The target is an IS200/IS605 family transposase: MYSSKARVKYFLLVHLIFVVKYRKPLLAVIGQEVKDRVIEIAKTSRFEIETMEVDQDHIHLLVKYEPNISISHMVNLLKQGTTYHLWQKHPNRLKLSFWKERIFWSPSYFACSVGQITQEAIRKYIEEQG

The starting binder is a nanobody, numbered sequentially along its chain: EVQLQESGGGLVQAGGSLRLSCAASGSIADAIVVGWYRQAPGKQREVVAVITSRRTTIYVDSVKGRFTISRDNAKNTVYLQMNSLKPEDTAVYYCNVFIFGEDDREEWGKGTLVTVSS

Structure prediction before any mutation:
């Protein structure tokens, strides 16, 4: 006798908005570099950037991810990875705005999960019982 | 300090329409994210619609094509046009503003009840 199991794999979508600390319009100058670094971070992680828009003081991401990674973890990876990169490349520019600490983003962020993408993988196992 | 006041809720038959308004006591022109959320009895509060400062709109799938969010920065007001209402849209609707700046903060309205009868 066989038994079957069904397994559904989900991809989730989240809108993320990060804002530069104190609303400094730094992304007007270094926004493309931030976008490039976001893509690099996503490539080494378990999430994908579906869309990305930059204004002078904030970035808006649409992120596709699997449920085994949390939104807070993705936010930490993205904020820390971009902040570290920017300070390595532009320390003098950033010191003009952030002289006391090596910061960049506001500690708050906006996150809005508005749907899921389902990729169903059905695996049937027939188990014989006597 | 921004205070939000919703209006426009009420009882409506399925298939009907309502327009919700959210008046802000101060300027929301620089608010990056403004939105409508709802909470049905016994459920967690969920996003309904969000509009960004660049006018990008985000909707939960269950309301796409039926609800429209808009903002009028000159009037410091956010709107939710709700068409083709269904009983499952019954909830208390809250408007919300996320303010970034010196101190980041989130402001909520007191809510307006929408009841959709079958």

Every structure and binding outcome here is a prediction from modeled complexes, not a measurement.

Leucine in place of the binder's Ile32 is worth a look, because it is predicted to impair binding. In CDR1, isoleucine packs against the target's Ile17, Val19, Arg23 and His58. Leucine keeps the others but loses Ile17. The two side chains are equal in size and both hydrophobic, so the cost probably comes from where they branch. The starting design remains the parent sequence.

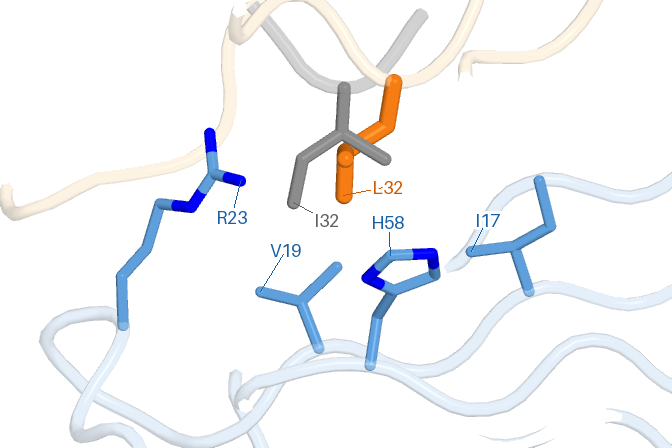
Leucine in place of Ile32, with the old side chain in gray, the new one in orange and the target's Ile17, Val19, Arg23 and His58 in blue. Here and below, any dashes link polar atoms that lie close in one sampled model; only those that persist from model to model count as bonds in the text.

Lysine in place of Thr56 gets a predicted call of about no difference. Either side chain at this CDR2 position rests against the target's His60. The added length and positive charge find no new partner, which may be why so little changes. The mutation is not kept.

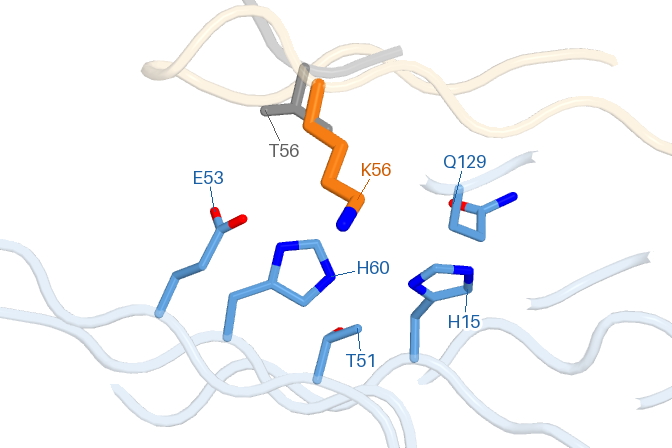
Lysine in place of Thr56, near the target's His15, Glu53 and His60.

Predicted affinity with isoleucine in place of Val33 is essentially unchanged. Valine, in CDR1, packs against the target's Phe110, and the slightly longer isoleucine reaches Ile17 too. The binder's Phe100 also picks up the target's Arg23. These extra contacts bring no clear benefit here, and the parent sequence stays as it is.

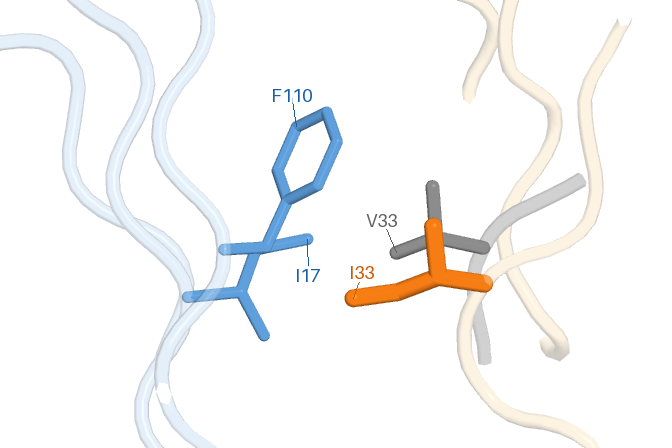
Isoleucine in place of Val33, beside the target's Ile17 and Phe110.

Next to the parent sequence, a variant with threonine in place of Ile32, arginine in place of Val33 and isoleucine in place of Gly101 is predicted to bind far worse. No reliable bound arrangement emerges. Ile32 and Val33 had covered a largely hydrophobic patch that includes the target's Ile17, Val19 and Phe110, while Gly101 in CDR3 only grazed its Tyr22. A hydroxyl and a positive charge plausibly suit that patch poorly, but no single mutation can be blamed. All are discarded.

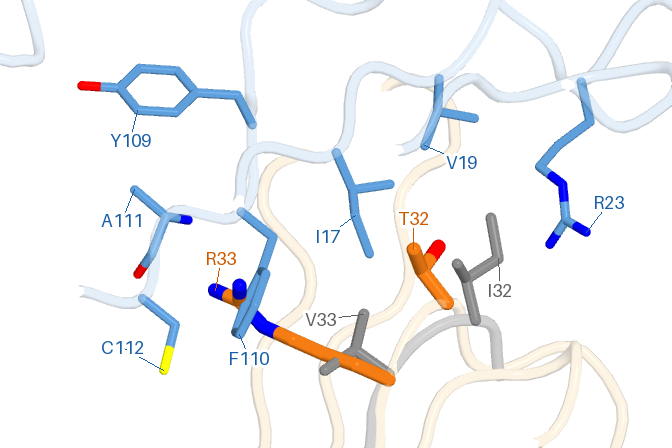
Threonine in place of Ile32 and arginine in place of Val33, overlaid on the parent's pose near the target's Ile17, Val19, Arg23 and Phe110.

A variant with leucine in place of Ile32, isoleucine in place of Thr52 and glutamine in place of Phe98 is expected to gain affinity. Thr52, in CDR2, only brushed the target's Ile17 and His60, whereas isoleucine packs against Ile17 and Phe110. The other changes thin the interface. Leu32 retains only the target's His58, Gln98 trades packing on Ser108 for glancing contact with Tyr109 and Phe110, and the binder's Arg54 loses its salt bridge to the target's Asp55. Better hydrophobic cover from position 52 is a reasonable explanation, especially as Leu32 alone was unfavorable, but this step does not isolate it. All three mutations enter the parent sequence.

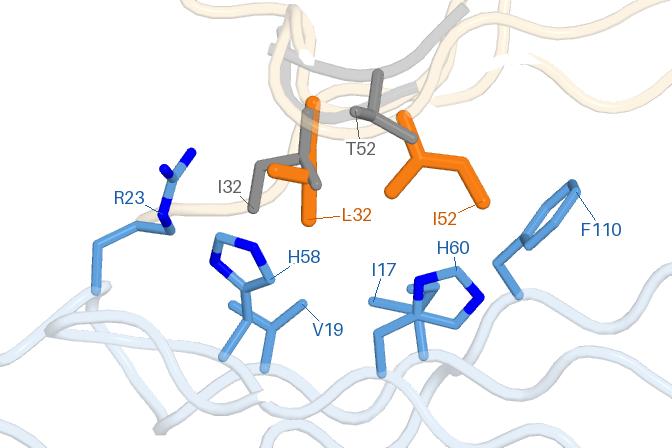
Leucine in place of Ile32 and isoleucine in place of Thr52, with the target's Ile17, His58, His60 and Phe110.

Isoleucine in place of Val33 is worth a second look, because in this background it is predicted to improve binding. As before, it adds the target's Ile17 to valine's contact with Phe110, though this time the binder's Phe100 loses the target's Tyr109. The local gain matches the earlier step, so it does not by itself explain the different outcome. Perhaps reaching Ile17 matters more with leucine at 32 and isoleucine at 52 alongside. Ile33 is carried forward.

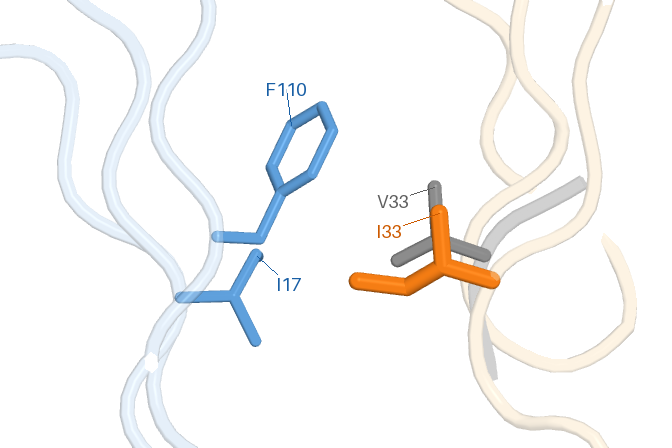
Isoleucine in place of Val33 in the updated parent sequence, with the target's Ile17 and Phe110.

For proline in place of both Leu32 and Ile33, with arginine in place of Ser53, the predicted call is far worse. The variant has no dependable docked position. In the parent model, Leu32 now touches the target's Val19, Arg23 and His58, Ile33 covers Ile17 and Phe110, and Ser53 in CDR2 skims Asp55 and His58. Consecutive prolines remove backbone hydrogen-bond donors and could distort CDR1, and arginine may crowd its site, but these effects cannot be separated. The parent sequence stands.

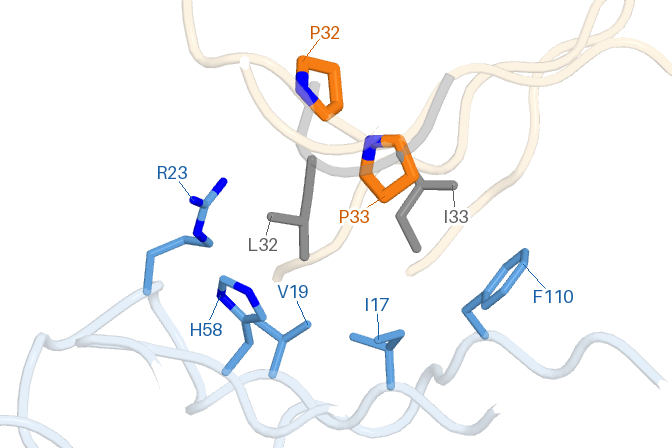
Prolines in place of Leu32 and Ile33, overlaid on the parent's pose beside the target's Ile17, Val19, Arg23, His58 and Phe110.

Computed affinity with tyrosine in place of both Asp30 and Leu32, and asparagine in place of Ile58, is greatly reduced. Again the complex cannot be placed with confidence. The parent has a backbone hydrogen bond from Asp30 to the target's Arg23, the packing around Leu32, and Ile58 of CDR2 against the target's His15. Bulky rings in CDR1 could disturb the fit, as could a polar amide at the binder's position 58. None of the mutations is kept.

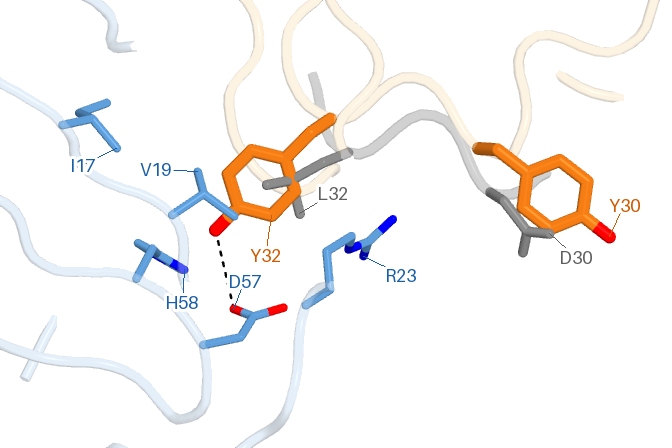
Tyrosines in place of Asp30 and Leu32, near the target's Val19, Arg23, Asp57 and His58.

Compared with the parent sequence, the variant with only tyrosine in place of Leu32 is predicted to bind far worse. Tyrosine keeps leucine's partners on the target, adds Asp57, and hydrogen bonds to Asp57 and His58. The binder's Phe100 also gains the target's Ser106. However, neighboring Ile33 comes away from the target's Ile17, suggesting that the ring makes room for itself at the expense of hydrophobic packing. This mutation alone could account for much of the previous step's loss, and leucine stays.

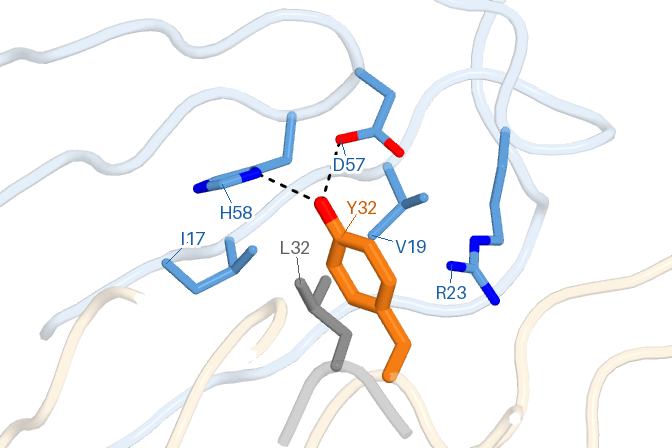
Tyrosine in place of Leu32, among the target's Ile17, Val19, Arg23, Asp57 and His58.

The variant with proline in place of Ser53 is expected to gain affinity. Where serine hardly met the target's Asp55 and His58, the proline ring packs against Ile17 and His58. Its neighbors settle in too: Ile52 packs against the target's His60 and Phe110, and Arg54 forms a salt bridge with the target's Glu53. CDR1 gives up some ground, as Asp30 and Leu32 both lose the target's Arg23. Proline probably helps both by supplying a compact nonpolar surface and by stiffening CDR2. It joins the parent sequence.

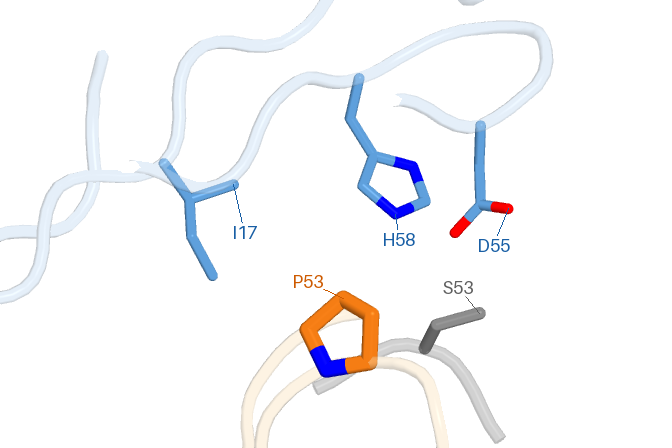
Proline in place of Ser53, with the target's Ile17, Asp55 and His58.

Leucine in place of Ile52 merits a look, because it is predicted to impair binding severely. Isoleucine lies against the target's Ile17, His60 and Phe110. Leucine keeps Phe110 but otherwise turns to His15 and Tyr125. New contacts appear, from the binder's Pro53 and Thr56 to the target's Tyr125 and from Gln98 to the backbone of the target's Tyr109. Meanwhile Ile33 loses the target's Ile17, and Arg54 loses its salt bridge to the target's Glu53 and its hydrogen bond to the Val54 backbone. The site seems to need isoleucine's shape as well as its hydrophobicity, and Ile52 is retained.

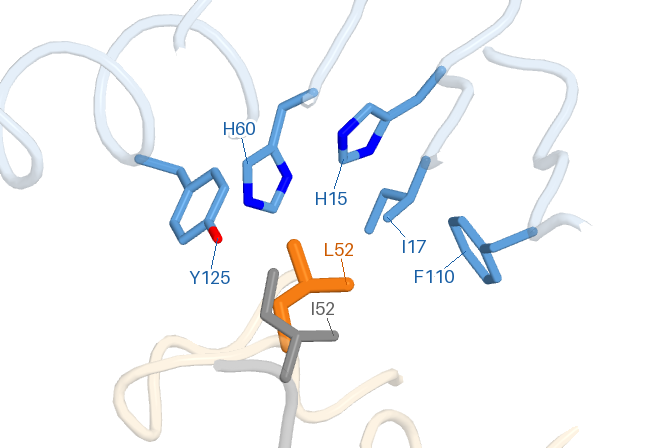
Leucine in place of Ile52, with the target's His15, Ile17, His60, Phe110 and Tyr125.

Leucine in place of Asp104 draws a predicted call of far worse. This CDR3 aspartate hydrogen bonds to the target's Ser106 and to both the side chain and backbone of Ser108. Leucine still leans on Ser108 but cannot accept those bonds. That loss is the likely cause, since this target loop offers polar groups that a carboxylate can satisfy. Aspartate stays.

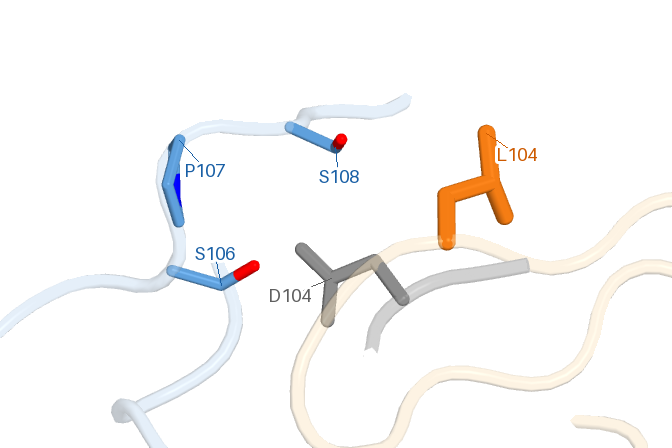
Leucine in place of Asp104, against the target's Ser106, Pro107 and Ser108.

Modeled affinity with phenylalanine in place of Ile52, lysine in place of Arg54 and aspartate in place of Gly101 is sharply reduced. The binder shifts on the target. Phe52 keeps the target's Ile17 and His60 but loses Phe110. Lys54 keeps only a salt bridge to the target's Asp55, where arginine also engaged Glu53 and the Val54 backbone. Asp101 just brushes the target's Lys21, much as glycine did Tyr22 and Arg23. Asp30 and Leu32 regain contacts around the target's Val19 and Arg23, while Ile33 loses Ile17 and Pro53 loses His58. A bulkier residue at 52 and the loss of arginine's broad guanidinium group are both plausible causes, and the variant is set aside.

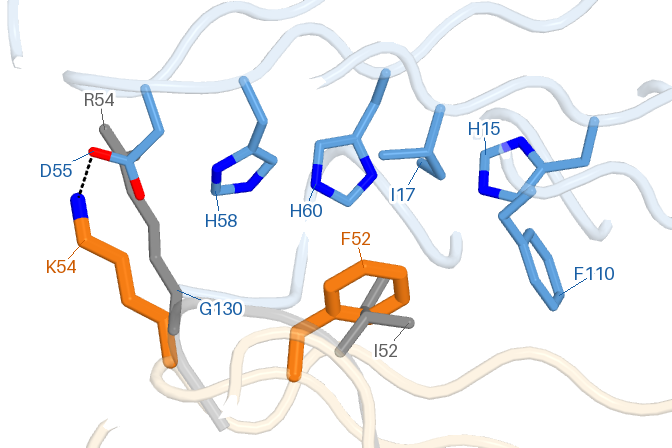
Phenylalanine in place of Ile52 and lysine in place of Arg54, with the target's Ile17, Asp55, His58, His60 and Phe110.

Beside the parent sequence, the variant with glycine in place of Pro53 is predicted to bind worse. Proline's packing on the target's Ile17 and His58 disappears, and glycine makes no lasting contact. Ile52 loses the target's His60 and Phe110, and Arg54 its salt bridge to the target's Glu53, while Asp30 and Leu32 return to the target's Arg23 and Leu32 also meets Val19. This largely reverses the changes that proline brought, supporting the idea that its ring organizes CDR2. Proline is kept.

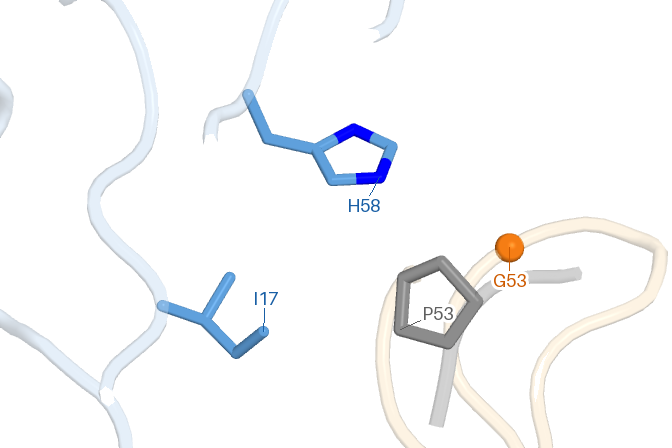
Glycine in place of Pro53, beside the target's Ile17 and His58.

A variant with histidine in place of Ile58, glutamine in place of Phe100 and serine in place of Asp104 is expected to lose much of its affinity. The new histidine leaves the target's His15 for Cys112 and Val114. The binder's framework residue Val47 loses Cys112, and Ile52 picks up His15. In CDR3, Gln100 keeps the target's Val19 and adds Arg23 but gives up Ser108 and Tyr109. Ser104 scarcely reaches Ser108 and makes none of aspartate's hydrogen bonds. A weakened hold on that target loop fits the result with leucine at 104, though the mutations cannot be weighed separately. None is adopted.

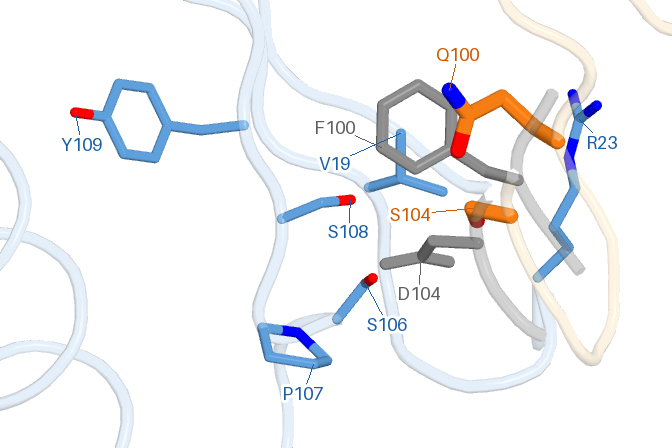
Glutamine in place of Phe100 and serine in place of Asp104, with the target's Val19, Arg23, Ser106, Ser108 and Tyr109.

The best design overall carries Leu32, Ile33, Ile52, Pro53 and Gln98. Its interface is modeled with confidence, and it is predicted to bind far better than the starting nanobody: EVQLQESGGGLVQAGGSLRLSCAASGSIADALIVGWYRQAPGKQREVVAVIIPRRTTIYVDSVKGRFTISRDNAKNTVYLQMNSLKPEDTAVYYCNVQIFGEDDREEWGKGTLVTVSS

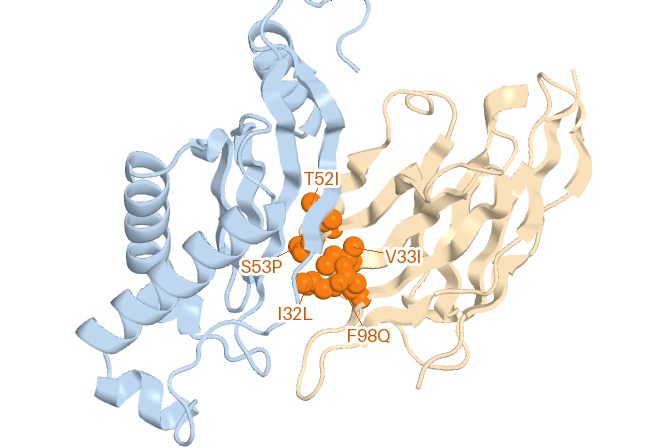
The whole final complex, with the target in pale blue, the binder in pale orange and the side chains that differ from the start as orange spheres.

The predictions favor a binder that closely covers the target's strand surface around Ile17 and Phe110, with isoleucines at 33 and 52 and proline at 53. Position 32, beside the target's His58, favors an aliphatic side chain over tyrosine. Neither Leu32 nor Gln98 is shown to help on its own, and isoleucine at 32 did better in the starting background.

Around this core, the models favor Asp104 hydrogen bonding to the target's Ser106 and Ser108. They also place Arg54 against the target's acidic Glu53 and Asp55, Phe100 on Val19, Ser108 and Tyr109, and Ile58 on His15, although those three binder residues were changed only in combinations. The binder's Val47, Val50 and Lys64 meet the target's Cys112, Phe110 and Glu128, respectively, and remain untested.

The predictions argue against tyrosine at 32, leucine at 52, glycine at 53 and a hydrophobic replacement for Asp104, and more tentatively against polar residues or prolines at 32 and 33. New contacts at the edges are not expected to compensate for pulling the binder away from the target's Ile17.